# Nanobody design against a DUF4160 domain-containing protein

The target is a DUF4160 domain-containing protein from Gammaproteobacteria.

Target sequence: MPASIVSPPVFLSSAMVALVQWLHYTVPMPTISRLQNCTITMYAADHQPPHFHVRMRDGREALIVIDTLSVLSGSIKPRELAEALAWAGANIPTLTAKWQELNP

Starting nanobody: QVQLVQSGGGLVQAGGSLRLSCAASVRDVRILVMGWYRQAPGKQRELVADIDFIGNTDYADSGKGRFTISRDNAKNTVYLQMNRLKPEDTAVYYCHAIVFGSGLSDAWGQGTQVTVSS

Predicted starting complex, target first:
Amino acid sequence: MPASIVSPPVFLSSAMVALVQWLHYTVPMPTISRLQNCTITMYAADHQPPHFHVRMRDGREALIVIDTLSVLSGSIKPRELAEALAWAGANIPTLTAKWQELNP
Amino acid sequence: QVQLVQSGGGLVQAGGSLRLSCAASVRDVRILVMGWYRQAPGKQRELVADIDFIGNTDYADSGKGRFTISRDNAKNTVYLQMNRLKPEDTAVYYCHAIVFGSGLSDAWGQGTQVTVSS
């Protein structure tokens, strides 16, 4: 399933959507790190920009841009994100490498 | 180690404005979140606003639209601009910081009185 097809038609873009859905169905979202108050996870074949997920114990979620650590989406408060952002700031190379592995 | 030194506060008439400042002195820790809490007599301490190191903010409903939190990273200082003050805003205001060194911890400033007269 290589993404090496140059200038793919819209039809090939639809095939990429099906692949992403299949991966999410058959492969669980990997846990990058388990912290005291949350977990850090990342999906394969996910949308740009490069990001990771912070999942709280109560099920709330935020998407954080790897390069800037800014909130891409989600409504988790600054106090609640503090642990995740501290870990992420010390682990940018790990997050970047994992993104490249899961989203070649 | 973190120490928080507050300034600002005082007495103001309803409709007036005040700006609170909180300067952090840190050693061997990073400041992740700074913010303001307040406590009126007979009430529990409540969040007013906070801001993280990348600029995400949270505001309590009671001050939303009237209060603005900001920070100066070069000075490790956070500011709370309070406009259109009401007597209900009368409280002791405490600076708060969440810091990361060997783990997460927090610290509190000494408190400053804000009194809004009608």

The site spans target residues 68 to 89, where a largely loop-like stretch leads into a helix beginning at Pro78. It mixes nonpolar side chains with charged ones such as Lys77 and Arg79. Numbering is sequential along each chain, with no antibody scheme, and all mutations are in the nanobody. Every structure and outcome here was computed, and none was measured.

## 1. Val33Asn/Asp50Trp

Val33 in CDR1 and Asp50 in CDR2 both rested against target Pro78. Replacing them brought a large predicted loss. No reliable binding pose emerged; added polarity at 33 or bulk at 50 could have been responsible.

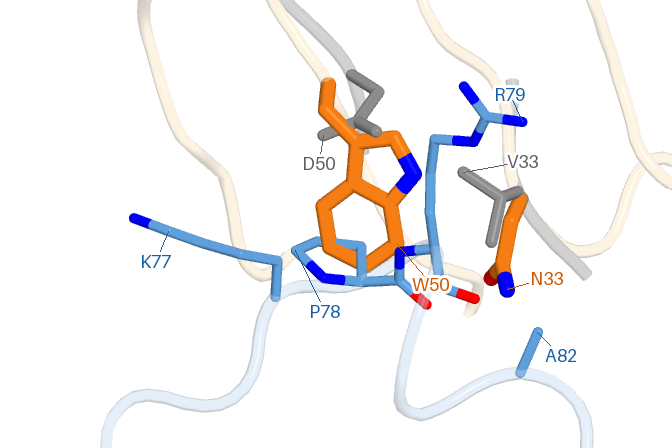
Val33Asn/Asp50Trp overlaid on the earlier pose near target Pro78 and Arg79, with old side chains gray, new ones orange and target residues blue. Here and below, any dashes link polar atoms that lie close in one sampled model; only those that persist from model to model count as bonds in the text.

## 2. Ile98Arg

Ile98 in CDR3 lay against target Arg79. The predicted loss with arginine was large. The complex could not be modelled with confidence, plausibly because the mutation set two positive charges side by side.

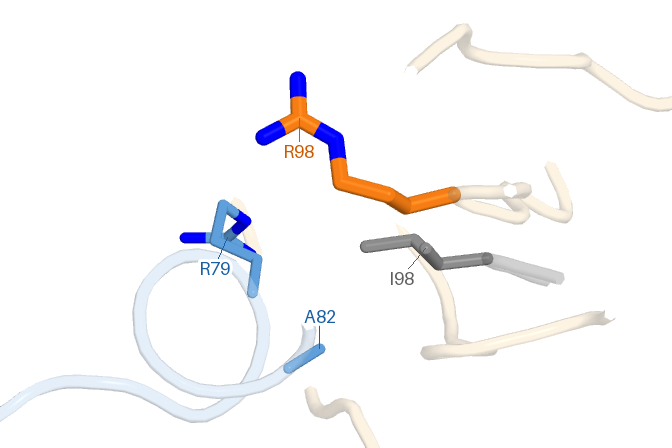
Ile98Arg beside target Arg79 and Ala82.

## 3. Asp58Met

Asp58 in CDR2 touched target Pro78 and formed a salt bridge with Lys77. Methionine produced a large predicted loss. The pose became uncertain, suggesting that a nonpolar chain could not substitute for the charge pair.

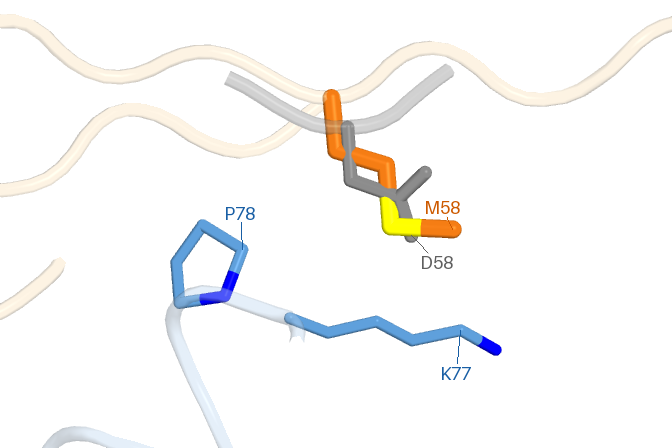
Asp58Met beside target Lys77 and Pro78.

## 4. Asp50Thr/Asp52Gln

Both CDR2 aspartates contacted target Pro78. Together the mutations gave a large predicted loss, and the starting design remained the best so far. No dependable pose was found. Losing acidic groups near target Lys77 and Arg79 may have mattered, but neither mutation was isolated.

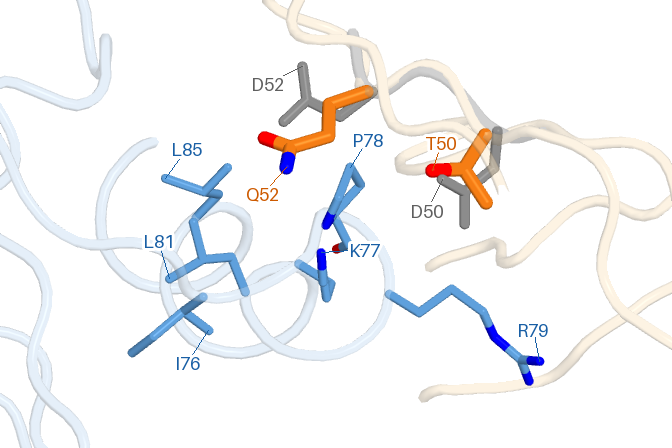
Asp50Thr/Asp52Gln overlaid on the earlier pose around target Lys77, Pro78 and Arg79.

## 5. Phe100Leu

Phe100 in CDR3 sat against target Ala86. Leucine left the prediction essentially unchanged and was not kept. It made the same contact, so the aromatic ring seemed dispensable.

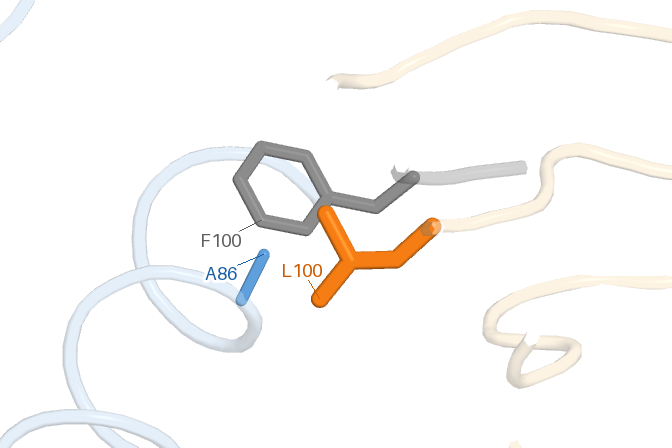
Phe100Leu beside target Ala86.

## 6. Ile54Ser/Phe100Ile

Ile54 in CDR2 leaned on target Leu69 and Ser70, while Phe100 met Ala86. This variant made a predicted gain and became the best design so far.

Ser54 still touched Ser70 and hydrogen-bonded to the backbone of target Thr68 and Leu69, and Ile100 retained the Ala86 contact. Nanobody Asp52 also reached target Leu85, and Asn56 bonded to the target's Val71 backbone. A small hydroxyl may suit this loop's exposed backbone, although the gain cannot be assigned to either mutation alone.

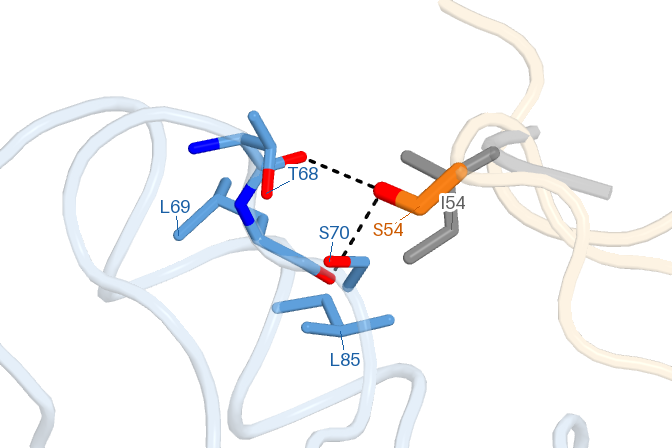
Ile54Ser beside target Thr68, Leu69 and Ser70.

## 7. Asp50Asn/Asn56Ile

Asp50 adjoined target Pro78, and Asn56, also in CDR2, touched Val71 and hydrogen-bonded to its backbone. A large predicted loss followed. The model settled on no trustworthy pose. The pair removed both a charge and a hydrogen-bonding side chain, and either could have mattered.

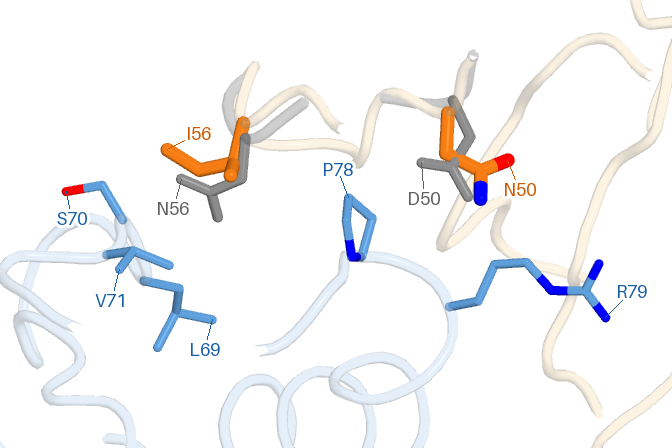
Asp50Asn/Asn56Ile overlaid on the earlier pose near target Val71, Pro78 and Arg79.

## 8. Asn56Tyr

Asn56 had its contact and backbone hydrogen bond at target Val71. Tyrosine yielded a predicted gain and was carried forward.

Tyr56 spread across target Val71, Ile76, Lys77, Pro78 and Leu81 and hydrogen-bonded to the Ile76 backbone. Nanobody Asp50 gained a bond to the target's Arg79 backbone, while Ser54 lost its backbone bonds and Asp52 its hold on Leu85. Covering a nonpolar patch with a ring that also carries a hydroxyl probably outweighed those losses.

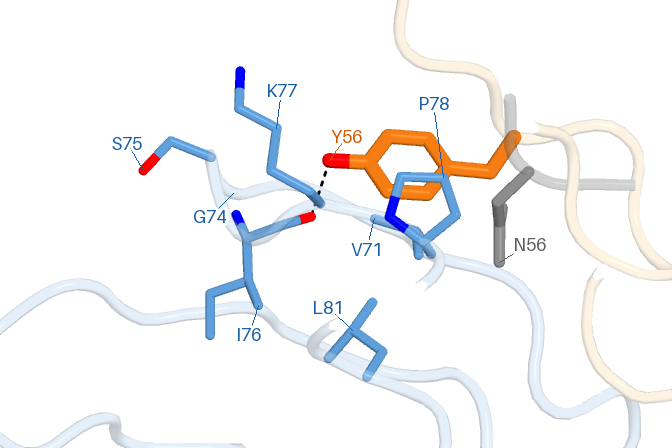
Asn56Tyr among target Val71, Ile76, Pro78 and Leu81.

## 9. Val33Phe

Val33 now fitted against target Pro78 and Arg79. Phenylalanine caused a large predicted loss. The nanobody could not be placed reliably, perhaps because the start of the target helix left no room for a ring.

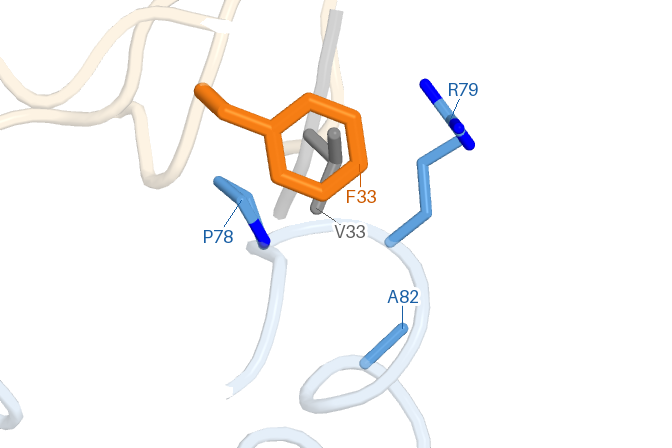
Val33Phe near target Pro78, Arg79 and Ala82.

## 10. Leu32Tyr

Leu32 in CDR1 rested on target Ala86. The variant showed a large predicted loss. Tyr32 touched both Leu85 and Ala86, and nanobody Tyr56 added a bond to the target's Gly74 backbone, but Asp50 lost its bond to the Arg79 backbone. The ring may have shifted the fit along the helix, though these contacts hardly explain so large a drop.

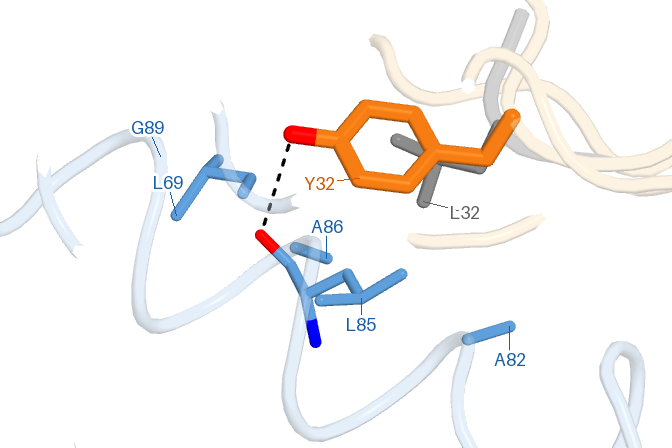
Leu32Tyr near target Leu85 and Ala86.

## 11. Asp50Glu

Asp50 touched target Pro78 and held Arg79 through a salt bridge and a backbone hydrogen bond. Lengthening it led to a large predicted loss. No convincing pose remained even though the charge was preserved, which suggests that the acid's reach mattered too.

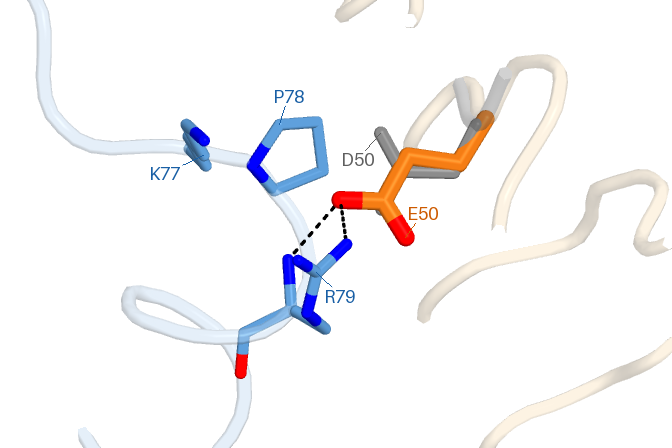
Asp50Glu beside target Pro78 and Arg79.

## 12. Thr57Tyr

Thr57 in CDR2 only grazed target Pro78. Tyrosine registered a predicted loss. It remained just as marginal to the interface, so the contacts offered no explanation.

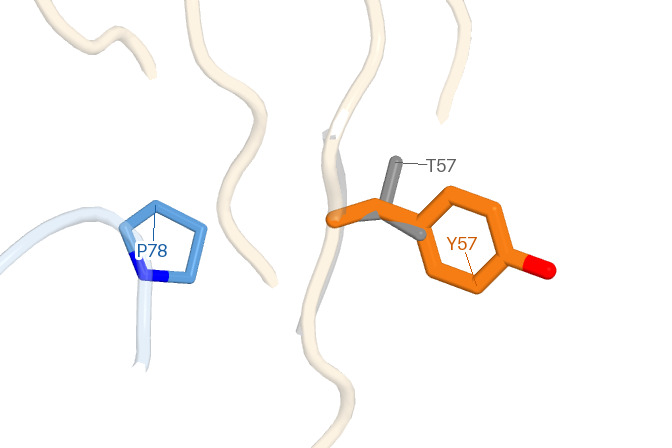
Thr57Tyr near target Pro78.

## 13. Asp52Val

Asp52 made only glancing contact with target Val71, Pro78 and Leu85. Valine brought a large predicted gain, making this the best design so far.

Val52 nestled against Pro78 and Leu85. Nanobody Ser54 regained its bond to the target's Leu69 backbone and Tyr56 added one to that of Gly74, although Tyr56 lost contact with Lys77 and Asp58 lost a salt bridge to Arg79. A compact hydrophobic group probably suited these nonpolar surroundings better than a carboxylate, which is costly to strip of water.

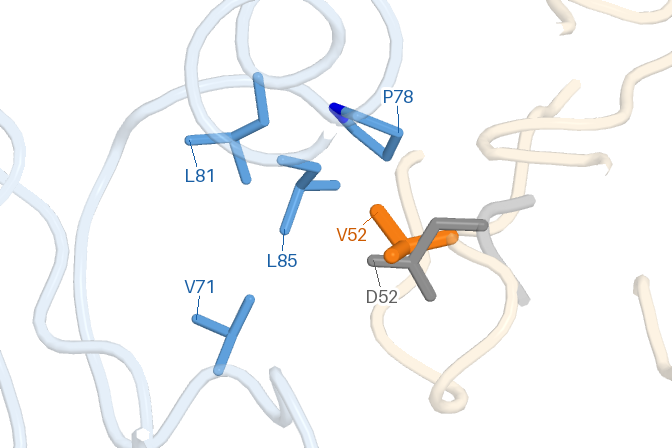
Asp52Val among target Val71, Pro78 and Leu85.

## 14. Ser54Gly

Ser54 touched target Ser70 and hydrogen-bonded to the Leu69 backbone. Removing its side chain resulted in a predicted loss. Gly54 kept no stable contact, and neighbouring Phe53 let go of target Leu69, although nanobody Asp58 recovered its bridge to Arg79. Serine likely helped anchor this end of CDR2.

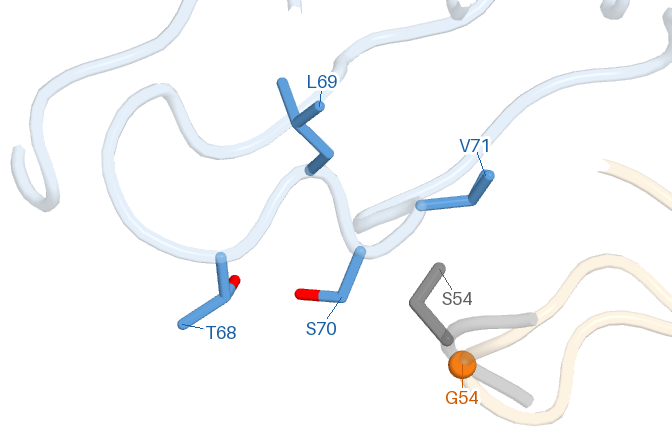
Ser54Gly beside target Leu69 and Ser70.

## 15. Leu32Ala

Leu32 spanned target Ala82 and Ala86. With alanine there was a predicted loss. Ala32 reached only Ala82, while nanobody Val33 lost contact with target Arg79 and Leu104 with Ala86. Given the tyrosine result, a medium-sized side chain appeared to fit this helix face best.

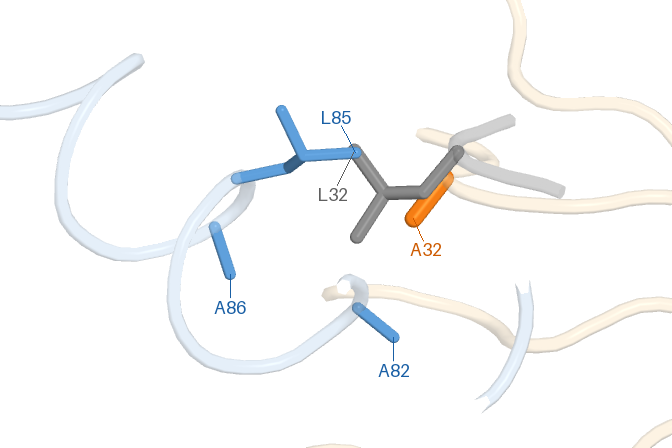
Leu32Ala near target Ala82 and Ala86.

## 16. Ser54Lys

Ser54 sat against target Ser70, bonded to the Leu69 backbone. Lysine incurred a predicted loss. It merely brushed Ser70, and nanobody Phe53 again parted from target Leu69. The long chain apparently could not reproduce serine's short-range hydrogen bond.

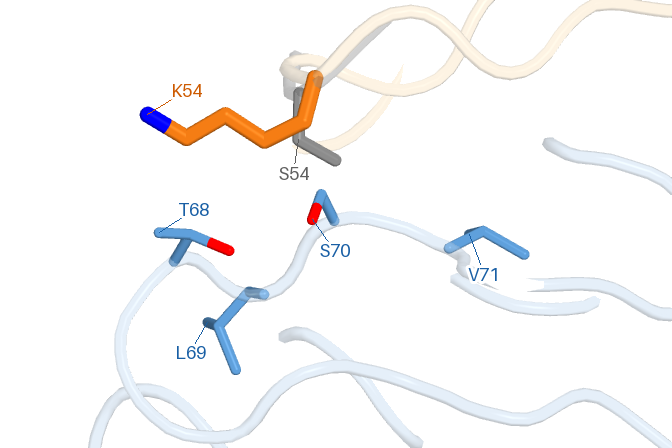
Ser54Lys beside target Leu69 and Ser70.

## 17. Ile100Asp

Ile100 contacted target Ala86. Aspartate made no appreciable difference to the prediction and was not adopted. Asp100 still touched Ala86, although nanobody Leu104 no longer did. Tolerance of a charge suggested that this position was partly exposed to solvent.

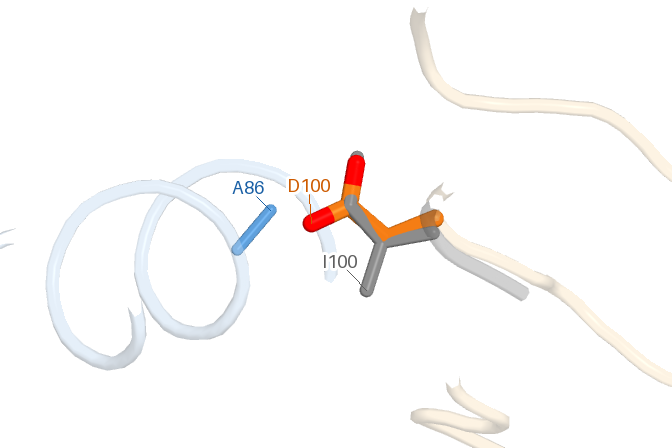
Ile100Asp beside target Ala86.

## The resulting design

The best design overall was variant 13, carrying Asp52Val/Ile54Ser/Asn56Tyr/Phe100Ile. It showed a large predicted gain over the start, with a confidently modelled interface.

Final sequence: QVQLVQSGGGLVQAGGSLRLSCAASVRDVRILVMGWYRQAPGKQRELVADIVFSGYTDYADSGKGRFTISRDNAKNTVYLQMNRLKPEDTAVYYCHAIVIGSGLSDAWGQGTQVTVSS

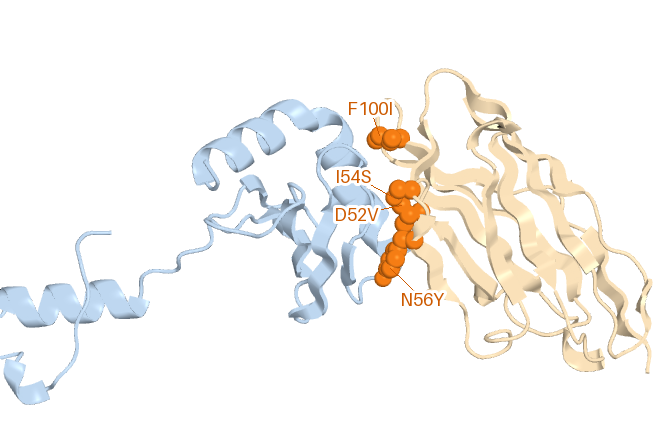
The whole final complex, with the target pale blue, the nanobody pale orange and side chains that differ from the start as orange spheres.

## What this target wants from a binder

The predictions favored an interface built around target Pro78 and carried largely by CDR2. They preferred a compact hydrophobic residue at nanobody position 52 against Pro78 and Leu85, and tyrosine at 56 to cover Val71, Ile76 and Leu81 while bonding to the backbone. At 54, serine's short hydroxyl side chain suited the target loop better than glycine or lysine.

They also favored keeping nanobody Asp50 paired with target Arg79 and Asp58 with Lys77. Along the target helix, they preferred aliphatic residues of modest size: Leu32, Val33 and Ile98. Position 100 accepted aromatic, aliphatic and acidic side chains.

The changes to avoid, by these predictions, were aromatic rings at 32, 33 or 57, trimming 32 to alanine, a longer acid at 50, a nonpolar replacement at 58, and a positive charge at 98 facing target Arg79.